# Fitting a nanobody to an acidic face of a HicB family protein

An acidic protein surface is costly to cover, because its carboxylates must trade water for new partners. This site, on a HicB family protein from Cyanophyceae, mixed such groups with hydrophobic side chains across a helix, a strand and nearby loops.

Target sequence: MLTYKGYTGNIEIDLDTGILFGRVLDIKDVITFQGQTVEEARQEFYNSIDDYLEFCEELGETPEQPLADQLTFQKTP

Starting nanobody: QVQLVESGGGLVQTGGSLRLSCAASGRTSGIQVMGWFRQAPGKEREFVSSIRLFDGDTFYANSVKGRFTISRDNAKNTVYLQMNSLKAEDTAVYYCAAGIFARGPNVDPRYYRYWGQGTQVTVSS

Predicted structure:
Amino acid sequence: MLTYKGYTGNIEIDLDTGILFGRVLDIKDVITFQGQTVEEARQEFYNSIDDYLEFCEELGETPEQPLADQLTFQKTP
Amino acid sequence: QVQLVESGGGLVQTGGSLRLSCAASGRTSGIQVMGWFRQAPGKEREFVSSIRLFDGDTFYANSVKGRFTISRDNAKNTVYLQMNSLKAEDTAVYYCAAGIFARGPNVDPRYYRYWGQGTQVTVSS
């Protein structure tokens, strides 16, 4: 649905609040985003990915890749 | 930028109760988890409790299970820590923390990007 820097995200509508809500897909870490419009939700998706990548760099950790990109295992000695 | 402000600390006798509050302000839309950590003098900061904001799941350190309860305000980015049956070993500075992703119970303080100033809890024996 949404794509940014190799990540995908969905968008759903919370019928009780009218808020658009989404999640970054195909990774174990949970990152959600929301907005009152599609444009706001998309921007929050972009911001969440940028924040995640920046924070992983600050930690010295490799950002989790989408599961499709993680199917290549490196278990050879 | 996210600011976290703790309140509710103080002096209490063994067996007593306190309720800590943490209010988040600023750009709170990216916060996925909020948690409580504590640090006694001369010790490492340790995990106390966390709550995932998107599903409400809660997690507790074994030392506080059954005595402490984390919760959130229905309408706000405010979390609470209800501390019952307090013991001398609960004496510490308690810190509120917020993370931008959730990874299980988020027990590692390294994975919290934002931190409050801390509030002192003292349990007299």

All structures and binding effects here were computed by a predictive model, not measured at the bench. Numbering runs sequentially along each chain rather than by an antibody scheme. Mutations were always made in the binder, starting from the best version so far, the working design.

## CDR3 and the target helix

The first design changed glycine 99 to asparagine, at a CDR3 position without stable target contacts. Predicted engagement of the target waned sharply. No reliable pose emerged, so contacts could not explain the loss.

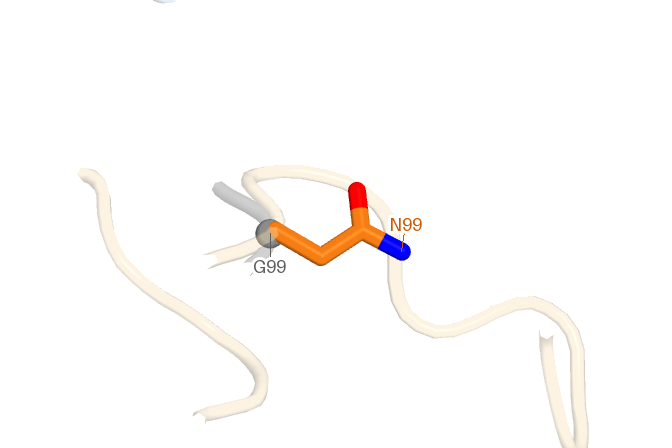
Glycine 99 to asparagine, old side chain gray and new orange, with no target residue (blue in other close-ups) near enough to draw. In every panel, a dashed line is a polar contact in that particular model; the text follows the consensus of the predictions, so the two can differ.

Arginine 113 to tyrosine replaced a residue that formed salt bridges with target Glu54 and Glu58 and rested on Phe55. With this mutation, binding would probably be compromised. Tyrosine kept only the packing, and binder Arg110 lost its links to target Leu59 and Glu61, suggesting that the charge helped seat the loop.

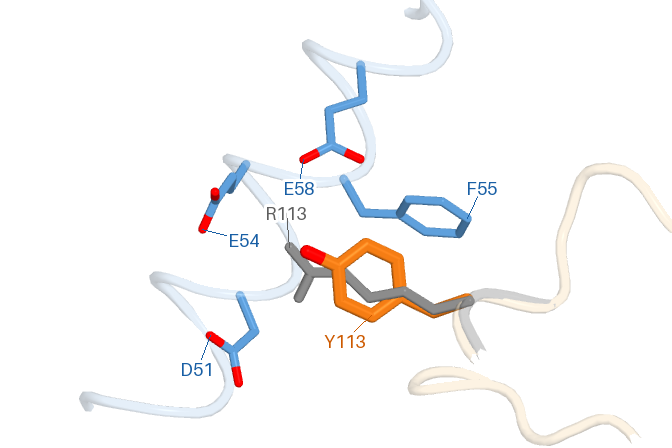
Arginine 113 to tyrosine, beside target Glu54, Phe55 and Glu58.

Phenylalanine 101 to asparagine was paired with arginine 113 to phenylalanine. Phe101 had nestled among target Asp29, Ile31, Tyr52 and Phe55. Modelled binding worsened greatly. The binder could not be placed reliably, perhaps because hydrophobic packing and salt bridges were removed together.

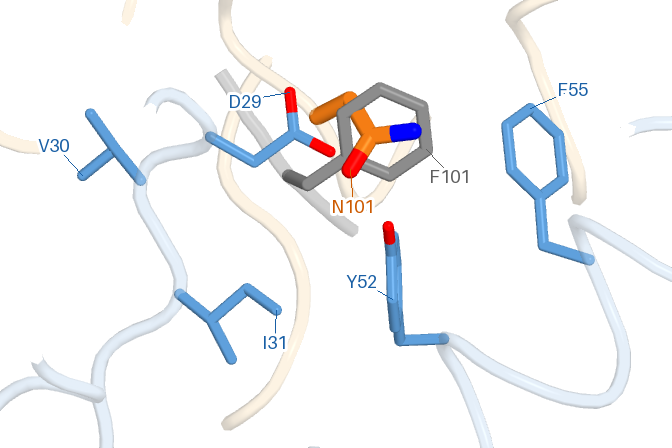
Phenylalanine 101 to asparagine, among target Ile31, Tyr52 and Phe55.

## The target strand and neighbouring loops

Glutamine 32 to lysine came with arginine 113 to isoleucine. In CDR1, Gln32 had touched target Ile31 and hydrogen-bonded to both backbone and side chain of Thr32. Given these mutations, the binder was expected to bind far worse. Lys32 kept the backbone bond but lost the other and the Ile31 contact, while Ile113 met target Phe55 without salt bridges. Either loss could have mattered.

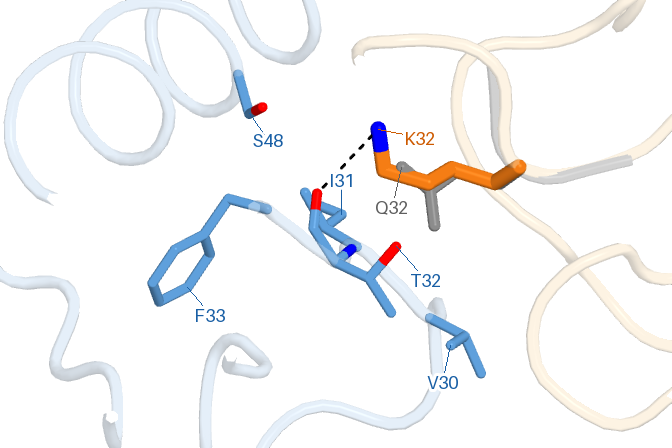
Glutamine 32 to lysine, near target Val30, Ile31 and Thr32.

The next design combined serine 29 to aspartate, phenylalanine 101 to tryptophan and arginine 103 to lysine. Ser29 had hydrogen-bonded to target Glu44, and Arg103 had paired with target Asp29 and Glu61. Due to these mutations, the predicted interaction was severely undermined. No dependable pose remained; charge repulsion near Glu44 was one possible cause.

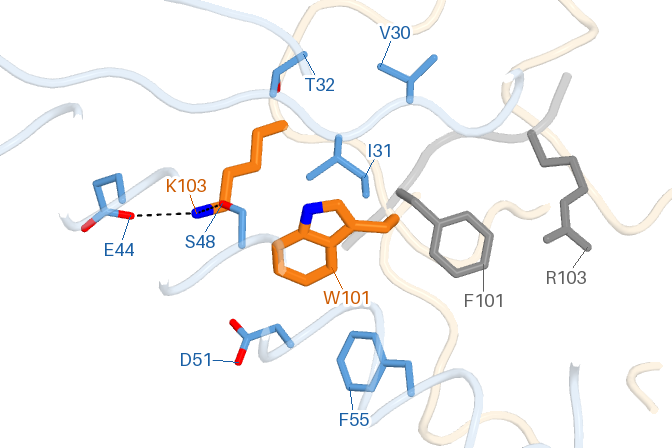
Phenylalanine 101 to tryptophan and arginine 103 to lysine, with target Val30, Ile31 and Phe55.

Arginine 27 to leucine and phenylalanine 101 to serine replaced, respectively, a salt-bridge partner of target Glu44 and Asp51 and the ring lying between target loop and helix. The computed call: far worse. The binder's placement became uncertain, plausibly for want of both charge pairing and buried surface.

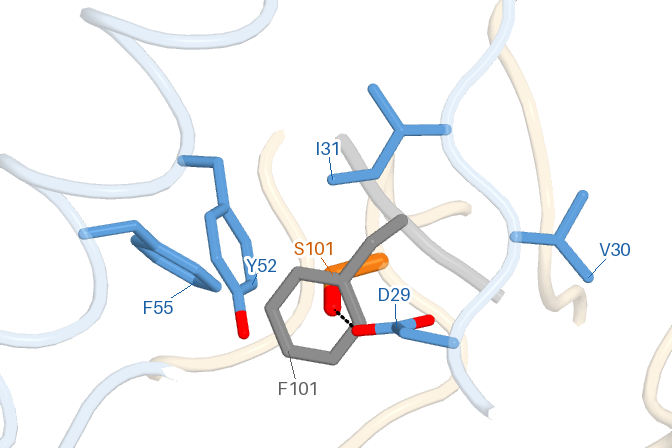
Phenylalanine 101 to serine, among target Asp29, Ile31, Tyr52 and Phe55.

Phenylalanine 101 to leucine accompanied tyrosine 111 to arginine. Tyr111 had lain against target Leu59 and Glu61, hydrogen-bonding to the latter. Predicted engagement waned steeply. Leucine kept the same neighbours and Arg111 bridged to target Asp29 and Glu61, but binder Arg103 and Arg110 lost their Glu61 bridges. The added arginine may have competed for an acid that already had partners.

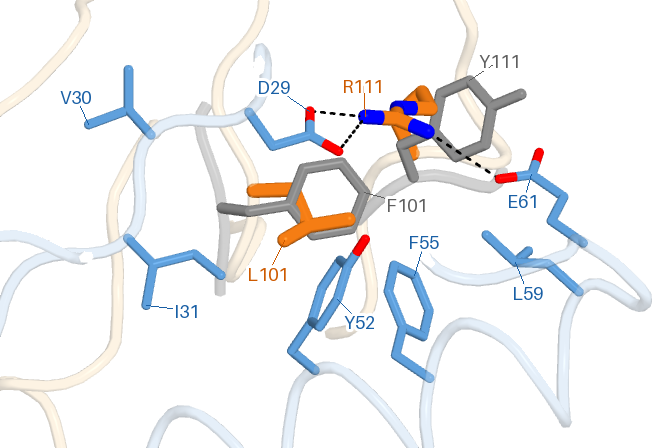
Phenylalanine 101 to leucine and tyrosine 111 to arginine, with target Asp29, Phe55, Leu59 and Glu61.

Phenylalanine 54 to isoleucine, at a CDR2 contact with target Val30 and Thr32, was tried with tyrosine 111 to glycine. If both were made, binding would probably be compromised. Ile54 traded Val30 for target Phe21, and Gly111 only grazed target Phe55. The loss of either ring could have been responsible.

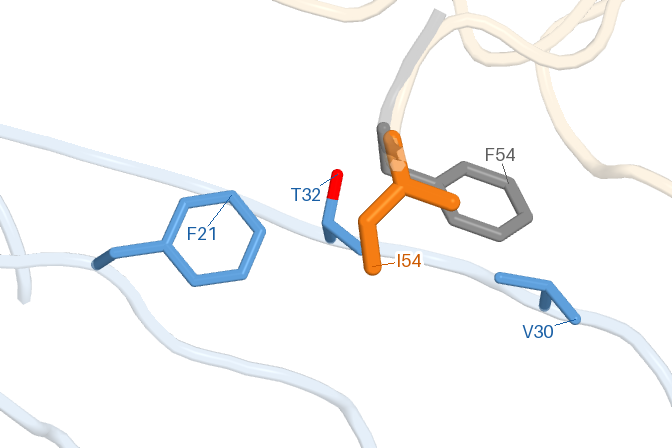
Phenylalanine 54 to isoleucine, beside target Phe21, Val30 and Thr32.

## Around target Asp51 and Val30

Still on the starting sequence, glycine 30 to threonine was combined with glycine 99 to asparagine. Neither glycine had a lasting target contact. Predicted binding improved, and this became the working design. Thr30 lay against target Asn47, Ser48 and Asp51 and hydrogen-bonded to Asp51, while Asn99 brushed Phe55. Since Asn99 alone had fared badly, the gain likely came from threonine's new hold on the helix, alone or in concert with the asparagine.

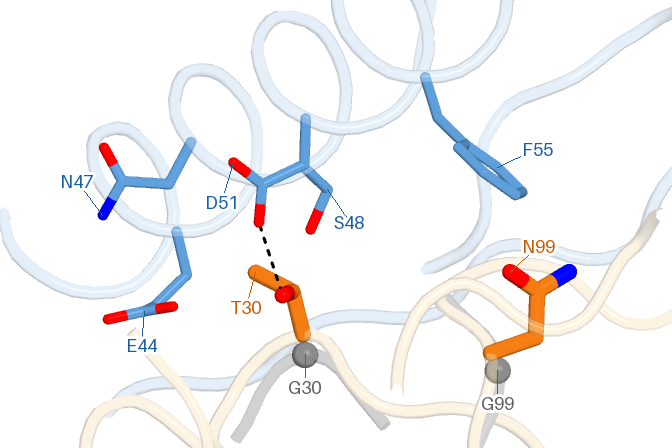
Glycine 30 to threonine and glycine 99 to asparagine, with target Asn47, Ser48, Asp51 and Phe55.

Isoleucine 100 to proline, phenylalanine 101 to tyrosine and arginine 103 to glutamate followed. Ile100 had contacted target Asp51, Tyr52 and Phe55. Given this set, the binder would likely bind far worse. No trustworthy pose was found. Proline may have distorted CDR3, and glutamate would have faced the target acids that Arg103 had paired with.

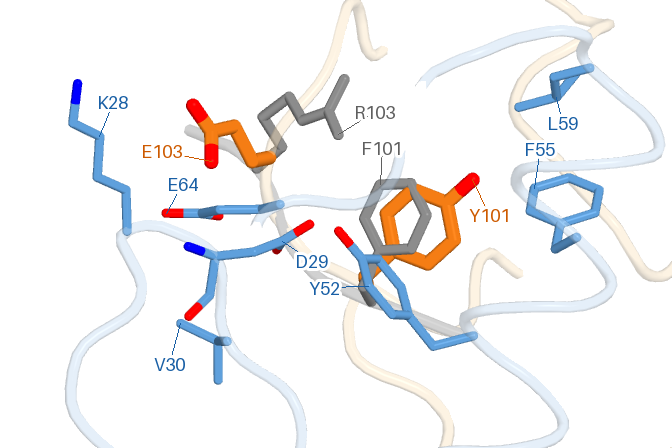
Phenylalanine 101 to tyrosine and arginine 103 to glutamate, near target Asp29, Tyr52 and Phe55.

Another design joined arginine 52 to tyrosine, alanine 102 to valine and arginine 110 to lysine. Ala102 had shared a backbone hydrogen bond with target Val30, Arg110 had by now only skimmed target Phe55 and Leu59, and Arg52 had no consistent partner. Due to these mutations, the modelled interaction was reinforced, and all three entered the working design. Val102 kept the bond and added packing against Val30, binder Arg103 settled against target Asp29, and the other mutated positions gained nothing. Valine was the likeliest contributor, though it was never tested alone.

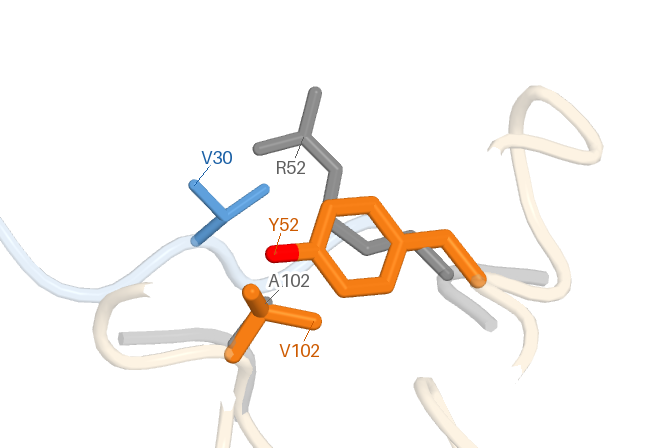
Alanine 102 to valine and arginine 52 to tyrosine, with target Val30.

## CDR3 around target Phe55

Asparagine 99 to methionine altered a residue that now rested on target Phe55. The computed call: worse. Methionine made no lasting contact, and binder Ile100 lost target Tyr52, although Phe101 reached target Cys56 and Lys110 bridged to target Glu61. The longer side chain may have shifted the loop.

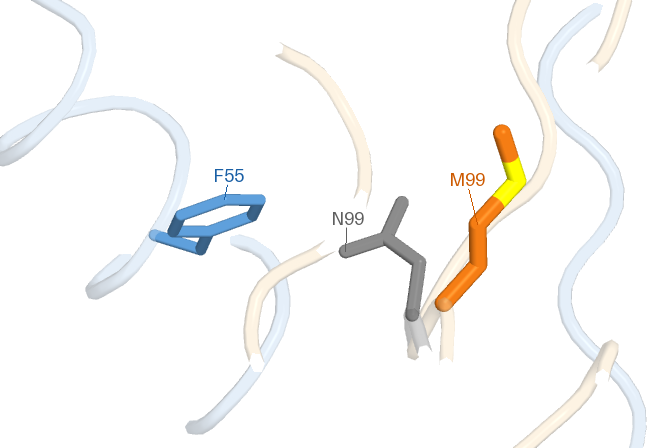
Asparagine 99 to methionine, beside target Phe55.

Arginine 27 to leucine, isoleucine 100 to phenylalanine and tyrosine 111 to alanine together changed contacts running from target Asp51 to Glu61. Predicted engagement fell off sharply. With no reliable pose to inspect, lost polar bonds and crowding at position 100 remained guesses.

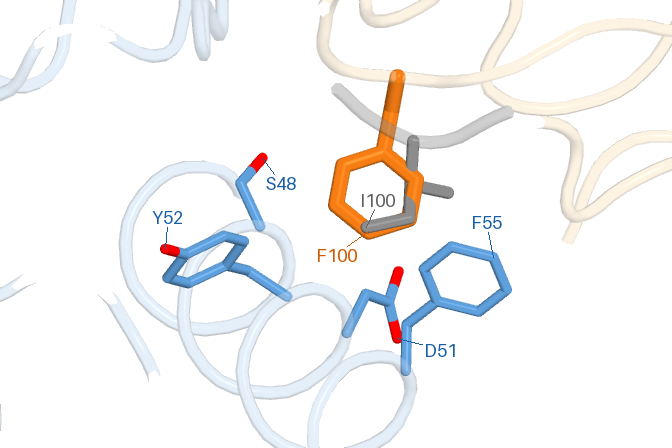
Isoleucine 100 to phenylalanine, near target Ser48, Asp51, Tyr52 and Phe55.

Tyrosine 112 to isoleucine replaced a ring in only glancing contact with target Phe55. With this mutation, binding would probably be badly compromised. Isoleucine touched just as lightly, but binder Asn99 lost its packing on Phe55 and Arg103 its bridge to target Glu61. The tyrosine may have supported the shape of CDR3.

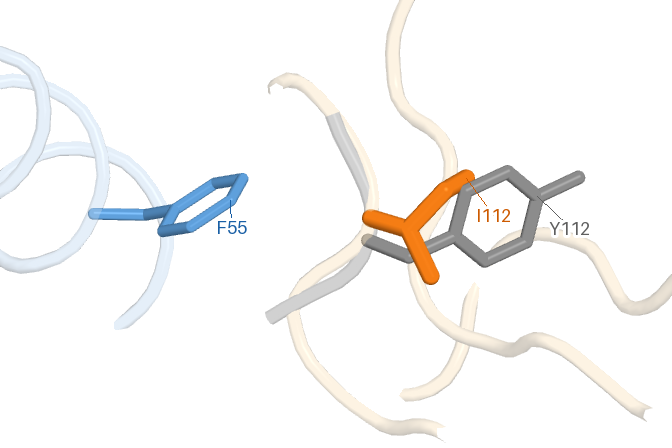
Tyrosine 112 to isoleucine, near target Phe55.

Isoleucine 100 to valine shortened a side chain lying against target Asp51, Tyr52 and Phe55. Modelled binding improved, and valine joined the working design. Only the Asp51 contact remained, so the contacts did not explain the gain; a smaller residue may simply have fitted with less strain.

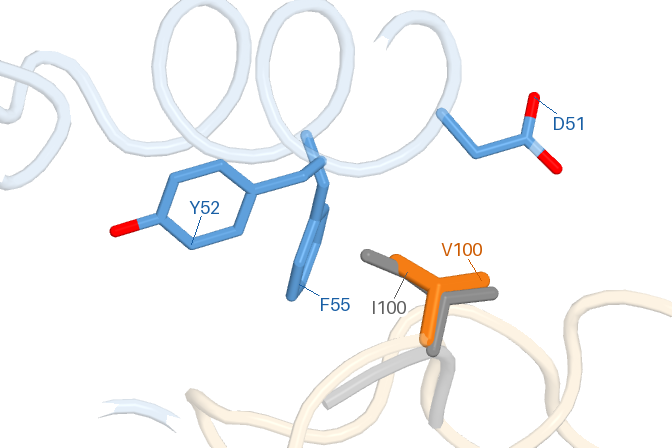
Isoleucine 100 to valine, beside target Asp51, Tyr52 and Phe55.

## CDR1 and target Glu44

Serine 29 to leucine, at the hydrogen bond to target Glu44, came with phenylalanine 54 to tyrosine and phenylalanine 101 to tryptophan, at the rings touching target Val30 and Ile31, respectively. So mutated, the binder was expected to bind far worse. Leu29 touched Glu44 without the bond, Tyr54 kept its neighbours, and Trp101 additionally reached target Cys56 and Leu59. A covered carboxylate or an oversized ring may have outweighed the extra contact.

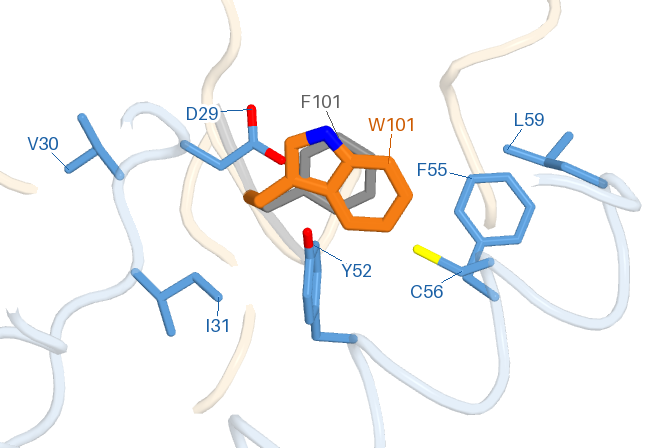
Phenylalanine 101 to tryptophan, among target Ile31, Tyr52, Phe55, Cys56 and Leu59.

Serine 29 to arginine changed the same partner of target Glu44 on its own. The predicted interaction was essentially undisturbed, and the working design kept serine. Arginine formed salt bridges with target Glu40 and Glu44, perhaps only repaying the cost of desolvating and ordering a long side chain.

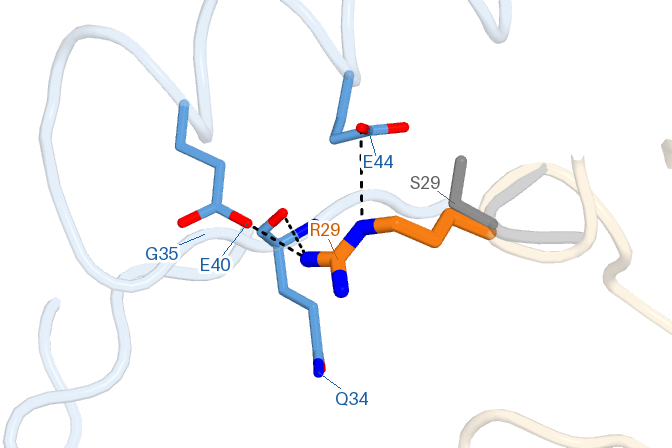
Serine 29 to arginine, near target Glu40 and Glu44.

## The whole interface

The best design was the one completed by isoleucine 100 to valine. It also carried Thr30, Tyr52, Asn99, Val102 and Lys110, and was predicted to bind far better than the starting nanobody, with a confidently modelled interface.

Final sequence: QVQLVESGGGLVQTGGSLRLSCAASGRTSTIQVMGWFRQAPGKEREFVSSIYLFDGDTFYANSVKGRFTISRDNAKNTVYLQMNSLKAEDTAVYYCAANVFVRGPNVDPKYYRYWGQGTQVTVSS

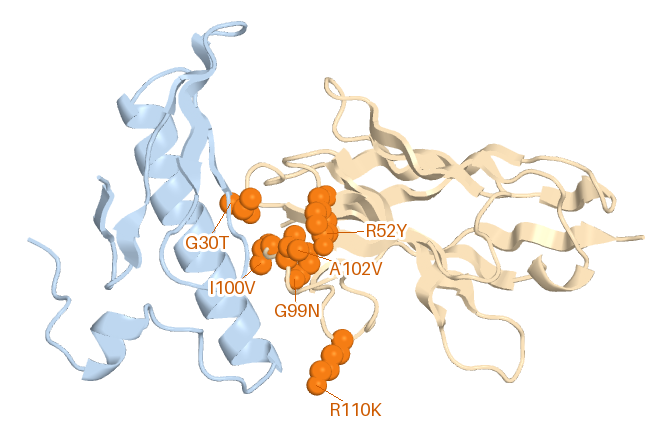
The final complex, target pale blue and binder pale orange, with side chains that differ from the start as orange spheres.

The predictions favored a hydrophobic centre bordered by partners for the target's acids. In the binder, Phe101 lay between target Ile31, Tyr52 and Phe55, flanked by compact valines at 100 and 102. Every design that replaced Phe101 fared far worse, though each carried other mutations too. Binder arginines 27, 103 and 113 supplied salt bridges, with only 113 tested alone. Ser29, Thr30, Gln32 and Tyr111 provided hydrogen bonds, and Phe54 covered target Val30 and Thr32. With Thr30 present, position 99 favored asparagine over methionine.

The predictions argued against removing those arginines, placing acidic side chains opposite the target's own, or assuming that a lightly contacting residue such as binder Tyr112 was dispensable. Extra positive charge or bulk did not reliably help; the favored side chains were those that fitted the space and preserved the main pairings around them.